# Interface review of a minibinder for a Sulfurovum DUF4911 protein

## The starting interface

The starting design was a 64-residue helical minibinder that lay with its first and third helices against a DUF4911 domain-containing protein from Sulfurovum.

Target sequence: MPLLKEGNTDYLVIEYKGEEYQRFIALMKHLFQTTGIAAYSIYQGRDKERIQVFIQVDRMPLSEAQKRLSMITEKLKSRLPKRWKTLPSTSLPEAYNIVTLPYQKL

Starting binder sequence: SSSSEDDEDLERAFKIFREILERLRRNGIPITRENVKKLVAEVPDPEIRDLLEIFVEFYLAIGN

The two are predicted to dock like this:
């Protein structure tokens, strides 16, 4: 699923992979509950330790999306220091800002 | 273990953050980084303050 349409996105995506995936899921649900955000979904891959979080946002350019993803994840990485991936990213060409299709909704 | 203590801190921070937002709303004060952080600074426990700053950034990045 491509995220960028003319350099803009309607989604922020956070992917986590690691043994602490259940803590990651709980933490994300806590954060969404705390902030009152309802326009999200959480998926688990065929690899049970791989979690995708999709957050629907007002359309924004790639640079703003990456800034917001950095705001969200910067301190969280110190608490769960495993593999984090955020999309969209300025480090990828536009054609590579794609998300693997979700497997199982949590 | 340490994960159990993190869960307790998260739950406590969750309740405090909701109270901060409710207090701002009740008093007609806009929910901005500056206004929220003033109330976060009043929280004595530094571990809870650190979690509240995570919630602030999460809220401002995607919440309204």
């Amino acid at each position: 699923m491509p995220l960028l349409k003319e350099g803009n996105t309607d989604y922020l995506v956070i992917e986590y992979k690691g043994e602490e995936y259940q803590r990651f899921i709980a933490l994300m649900k806590h954060l969404f509950q705390t902030t009152g955000i309802a326009a999200y979904s959480i998926y688990q891959g065929r690899d049970k330790e791989r979690i995708q979080v999709f957050i629907q946002v007002d359309r924004m350019p790639l640079s703003e999306a990456q800034k917001r993803l950095s705001m969200i994840t910067e301190k969280l990485k110190s608490r769960l220091p495993k593999r984090w991936k955020t999309l969209p990213s300025t480090s990828l060409p536009e054609a590579y800002n794609i998300v693997t299709l979700p497997y199982q909704k949590l | 273990s340490s994960s159990s203590e993190d869960d307790e801190d998260l739950e406590r921070a969750f309740k405090i953050f909701r109270e901060i937002l409710e207090r701002l709303r009740r008093n007609g004060i806009p929910i901005t980084r500056e206004n929220v952080k003033k109330l976060v600074a009043e929280v004595p426990d530094p571990e809870i303050r650190d979690l509240l700053e995570i919630f602030v950034e999460f809220y401002l990045a995607i919440g309204n």

Every structure and every effect on binding described here came from computation, not experiment.

On binder helix 1, D6 formed a salt bridge with target R23, L10 rested on target L27 and H30, and E11 hydrogen-bonded to that histidine. Binder F14 covered target H30, Q33 and T34, with F17 also against the threonine.

On binder helix 3, E47, D50 and E53 paired with the target's basic R79 or K75, and L51 and I54 lay against the same stretch. Binder F55, F58 and Y59 met the target surface between M28 and T35, while A61 and I62 reached target R68 and I37, respectively.

Each design was compared with the baseline, the best design up to that point. Mutations were carried forward only when they produced a new baseline.

## Contacts along helices 1 and 3

Versus the baseline, I54->S was predicted to bind about equally well and was not kept. The isoleucine had touched target K75, L76 and R79, whereas serine reached only L76. Helix 1 contacts also rearranged, with binder D7 replacing D6 at target R23 and binder D9 pairing with target R79, which may have offset the loss.

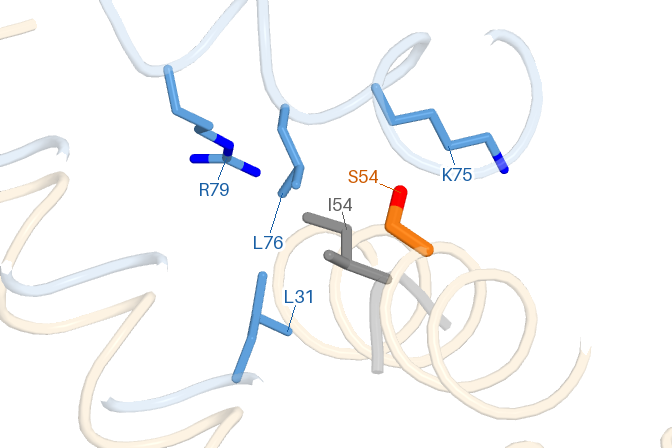
I54->S beside target L31, K75, L76 and R79, with the old side chain gray, the new one orange and target residues blue. The close-ups each come from a single predicted structure, whose polar contacts are dashed; only those that persist from model to model count as bonds in the text.

When F17->L/L21->N/F55->W/A61->G was assessed, it was predicted to bind far less strongly than the baseline. No reliable pose emerged. Binder F55 had rested on target L31 and T34, F17 on T34, and A61 on R68, M71 and I72, while L21 only grazed T34. Tryptophan may have crowded the interface or glycine loosened the helix, but the causes could not be separated.

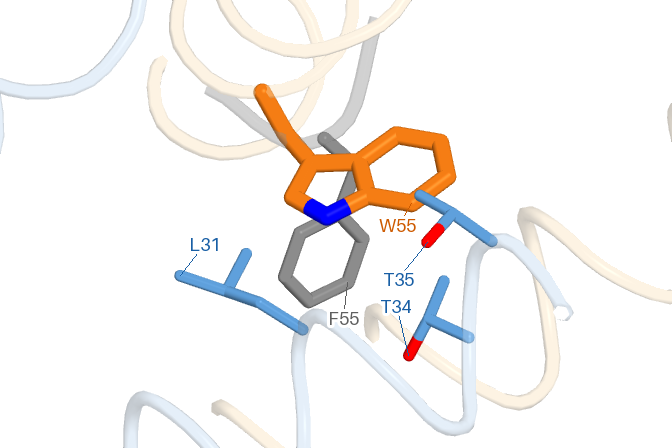
F55->W laid onto the earlier pose, with target L31, T34 and T35.

The prediction for S3->P/F14->Y was stronger binding, and this design became the baseline. Binder position 3 lay in a loop and made no lasting contact before or after. Y14 stayed against target Q33 and T34 but left H30. A hydroxyl-bearing ring plausibly suited these polar neighbors, and proline may have stiffened the loop, although no new contact explained the gain.

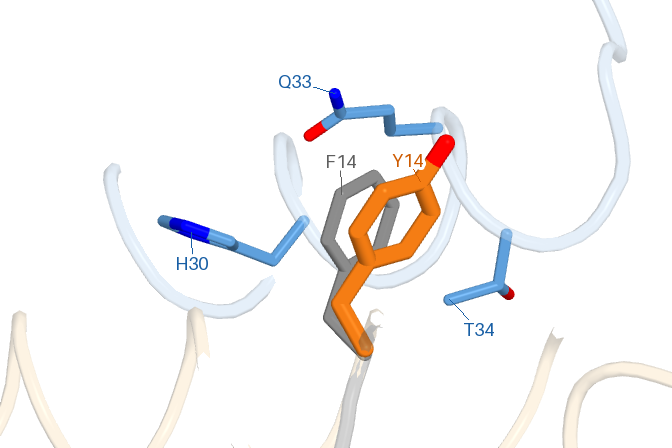
F14->Y beside target H30, Q33 and T34.

As a result of L10->R/E47->P, much of the predicted affinity was lost, and the binder could not be placed with confidence. Binder L10 had lain on target L27 and H30, and E47 had paired with target R79. Arginine brought charge to a partly nonpolar patch, while proline removed an acid and could have disturbed helix 3. Either might have been responsible.

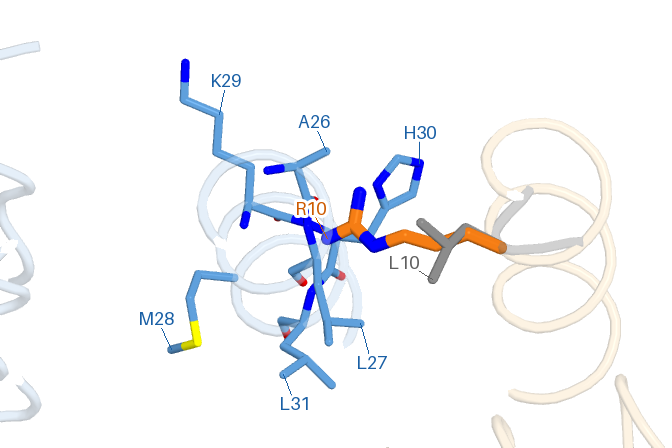
L10->R overlaid on the earlier pose, with target residues A26 through L31.

D6->E in the binder produced tighter modelled binding than the baseline and was carried forward. Glutamate retained the salt bridge to target R23 and also reached target R79. Because the charge was unchanged, the benefit probably came from the extra methylene, which let the acid engage both arginines.

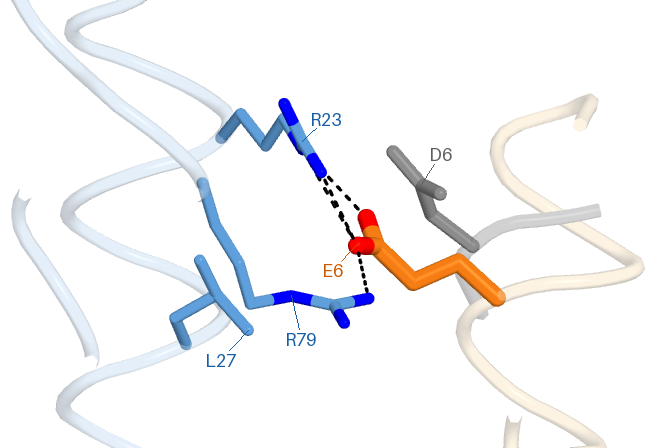
D6->E with target R23, L27 and R79.

## The target's M71, I72 and R79

On assessment, Y14->E/F58->W/L60->E/I62->L fell far below the baseline in predicted binding. The pose shifted, and binder E14 only brushed target Q33 and T34, where tyrosine had packed. W58 gained target M28, L76 and a hydrogen bond to the I72 backbone, but lost T35. L62 exchanged target F32 and I55 for I72, and position 60 remained marginal. The new contacts apparently did not make up for the disruption.

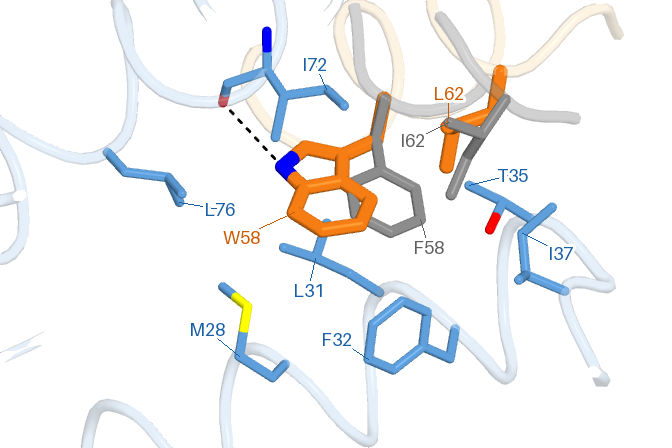
F58->W/I62->L among target M28, L31, F32, T35, I37, I72 and L76.

Against the baseline, L10->I/E57->N was predicted to bind worse. Binder I10 still met target L27 and H30, and N57 stayed on target M71 while adding a hydrogen bond to its backbone. Elsewhere, binder I62 moved from target F32 to I72. These modest changes did not clearly explain the decline.

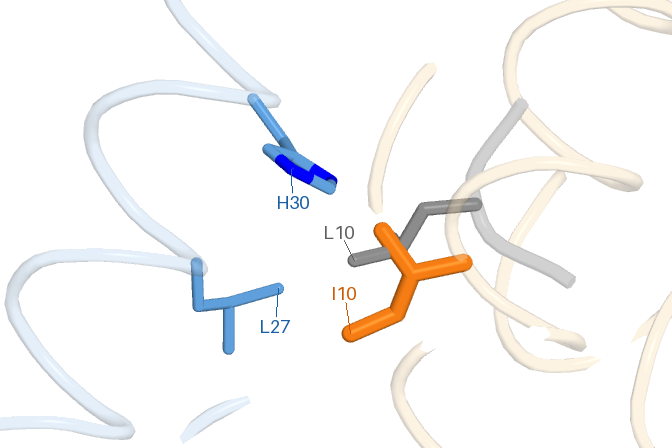
L10->I beside target L27 and H30.

Binding was next computed for E47->D, which bound far less strongly than the baseline. Binder E47 had only grazed target R79 in this background, and the shorter aspartate made no persistent contact. Binder I62 again traded target F32 for I72. The penalty was larger than the contacts could account for.

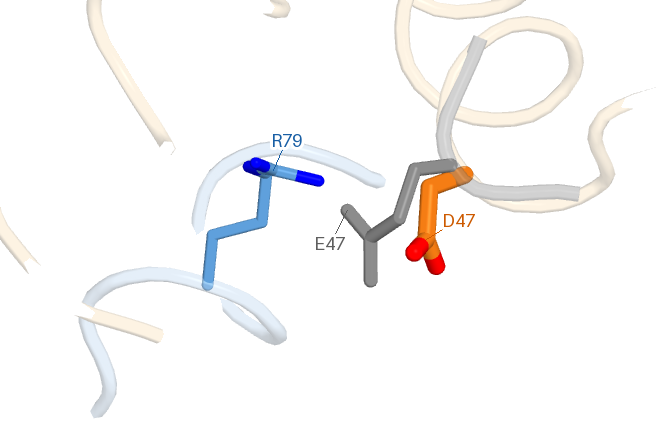
E47->D with target R79.

The calculation indicated that F55->L/E57->W greatly weakened binding. It gave no trustworthy pose. Binder F55 had covered target L31 and T34, and E57 had leaned on target M71. Leucine may have filled the ring's space poorly, or tryptophan may have been too bulky beside the methionine.

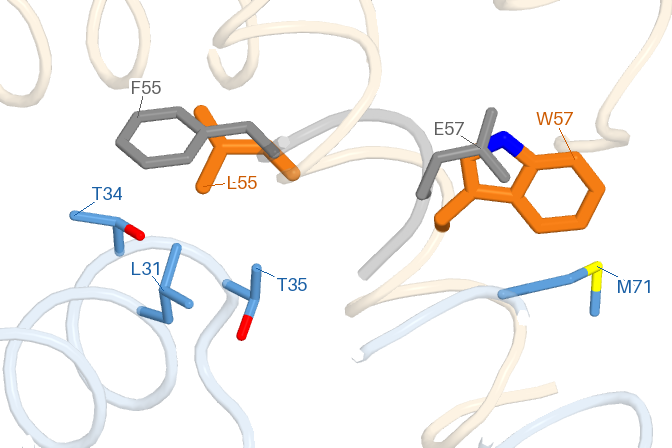
F55->L/E57->W with target L31, T34, T35 and M71.

## The binder's C-terminal end and helix 1

With E19->R/I62->M, predicted affinity was gained, and both mutations entered the baseline. Binder position 19 made no stable contact in either form. M62 kept target I37 but lacked the isoleucine's contacts with target F32 and I55. The contacts therefore left the improvement unexplained, and neither mutation could be credited alone.

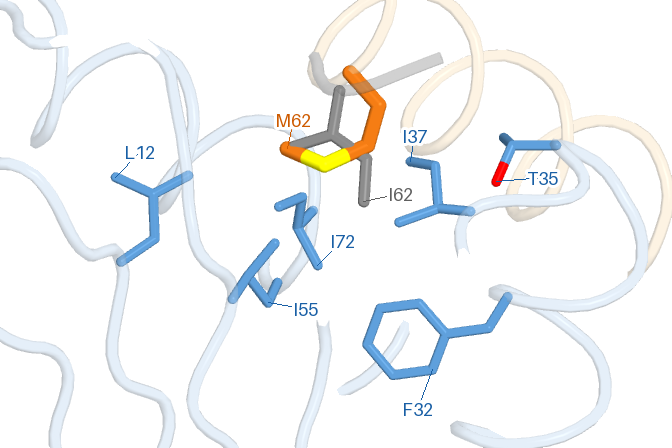
I62->M among target L12, F32, T35, I37, I55 and I72.

Compared with the baseline, L10->I/R18->L/L21->K/G63->L produced tighter computed binding and was adopted. Previously uninvolved binder positions joined the interface: L18 settled on target T34, K21 hydrogen-bonded to its backbone, and L63 covered target T35 and I37. I10 moved from target L27 and H30 to R23, which also paired with binder D7. Binder Y14 gained target H30 and a hydrogen bond to Q33. The wider footprint was a likelier cause than I10, which had earlier appeared in a poorer design.

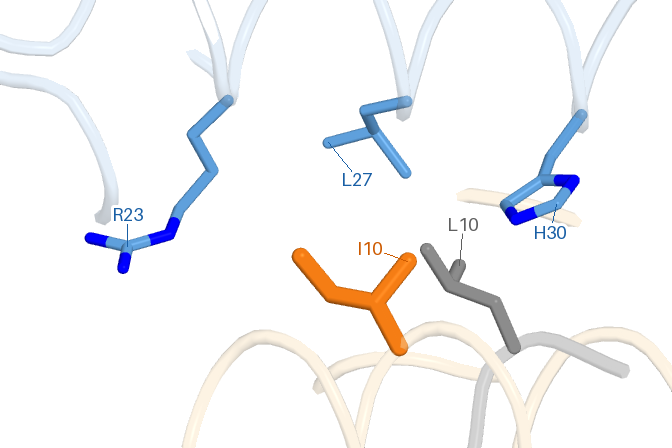
L10->I with target R23, L27 and H30.

## The aromatic face of helix 3

Once evaluated, D50->G/F55->D underperformed the baseline by a wide margin in predicted binding. Its placement was uncertain. Binder D50 had formed a salt bridge with target R79, and F55 had spanned target L27, H30, L31 and T34. Burying a carboxylate against leucines was probably costly, and glycine both removed a charge and may have destabilized the helix.

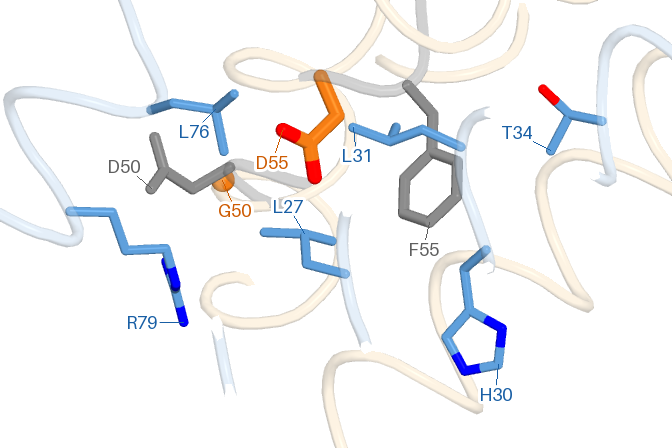
D50->G/F55->D laid onto the earlier pose, with target L27, H30, L31, T34, L76 and R79.

Relative to the baseline, I10->E/F58->Y was predicted to bind far worse, with no dependable pose. Binder I10 had touched target R23, and F58 had nestled among target L31, F32, T35 and I72. That largely nonpolar pocket may have offered a hydroxyl neither room nor a partner, though the added acid at position 10 could also have contributed.

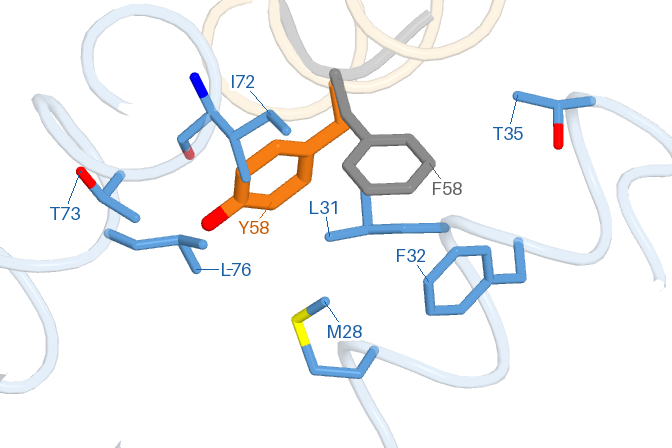
F58->Y overlaid on the earlier pose, with target M28, L31, F32, T35, I72, T73 and L76.

Assessed for binding, K21->A/Y59->F was expected to hold the target far less strongly than the baseline. The complex could not be modelled with confidence. Alanine could not supply the lysine's hydrogen bond to the target T34 backbone, and phenylalanine removed the hydroxyl from a ring that had lain on target T34 and T35. One or both polar groups seemed to matter there.

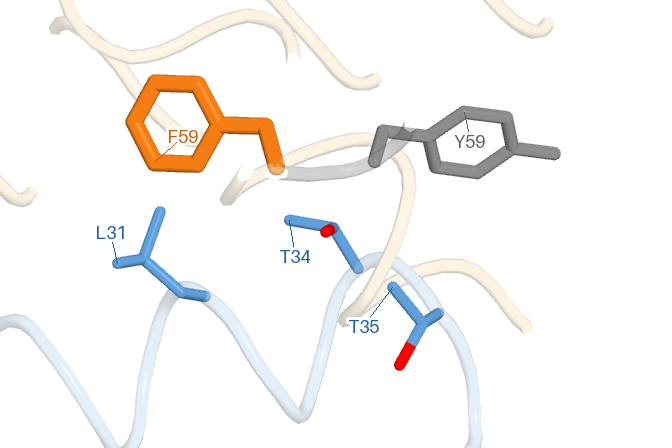
Y59->F placed on the earlier pose, with target L31, T34 and T35.

## The edges at target T34 and R79

The estimate for L18->M was essentially unchanged binding, so leucine stayed. Both side chains rested on target T34. Binder I10 regained target L27 and H30, while binder Y14 lost its hydrogen bond to target Q33 and D50 its salt bridge to target R79. These changes may have roughly cancelled.

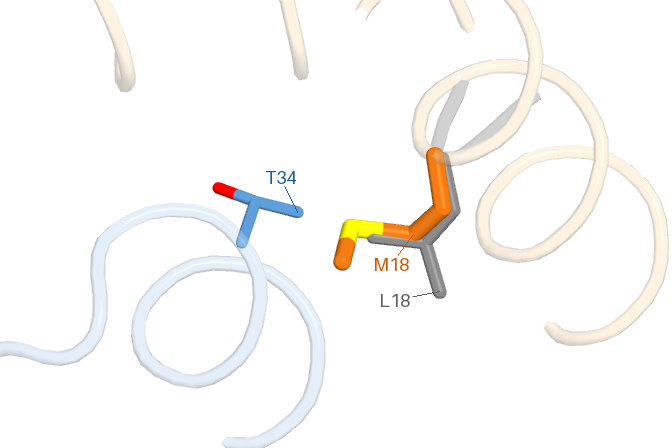
L18->M beside target T34.

Following V36->L/E47->D, predicted affinity was neither appreciably gained nor lost, and the baseline stood. Binder position 36, on helix 2, made no sustained target contact. D47 only skimmed target R79, where glutamate had formed a salt bridge, and binder D50 lost its bridge too. E47->D alone had been very costly earlier, so its effect apparently depended on the surrounding sequence.

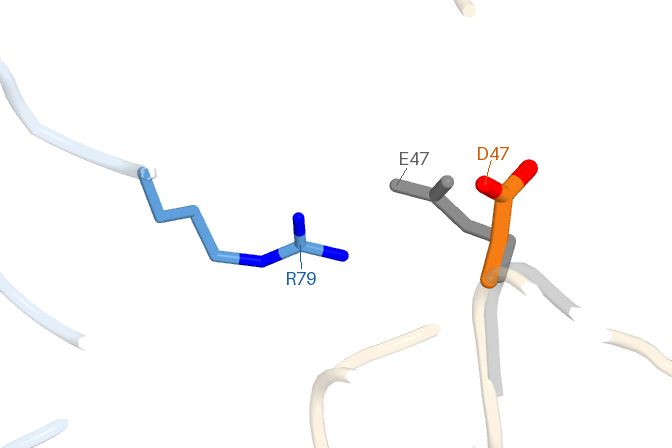
E47->D near target R79.

## The whole interface

The best design was the one established by L10->I/R18->L/L21->K/G63->L, and it was predicted to bind far better than the start. It also carried S3->P, D6->E, F14->Y, E19->R and I62->M, and its interface was modelled with confidence.

Final binder sequence: SSPSEEDEDIERAYKIFLRIKERLRRNGIPITRENVKKLVAEVPDPEIRDLLEIFVEFYLAMLN

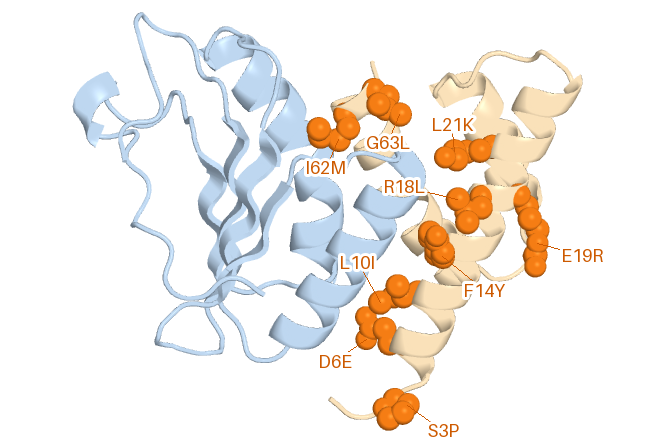
The final complex, with the target pale blue, the binder pale orange and side chains that differ from the start as orange spheres.

The predictions favored a nonpolar center, with binder F55 over target L27 and L31, and F58 among target L31, F32 and I72. Every design that replaced either phenylalanine fared far worse, although each carried other mutations. Beyond these, the favored arrangement had a small A61 by target R68 and hydrophobic M62 and L63 around target I37. Binder I54 tolerated serine.

Around target Q33, T34 and T35, the predictions favored packing combined with polar groups: tyrosines at binder positions 14 and 59, leucine or methionine at 18, and lysine at 21. Target R23 and R79 were best matched by acids, including binder D7, E47 and D50. The clearest case was glutamate at binder position 6, the only gain traced to a single mutation.

The predictions argued against resizing the central phenylalanines or making them polar, and shortening E47 was a risk that depended on context. Designs that put glycine or proline into helix 3, or a charge at binder position 10, also did poorly, though none isolated those changes.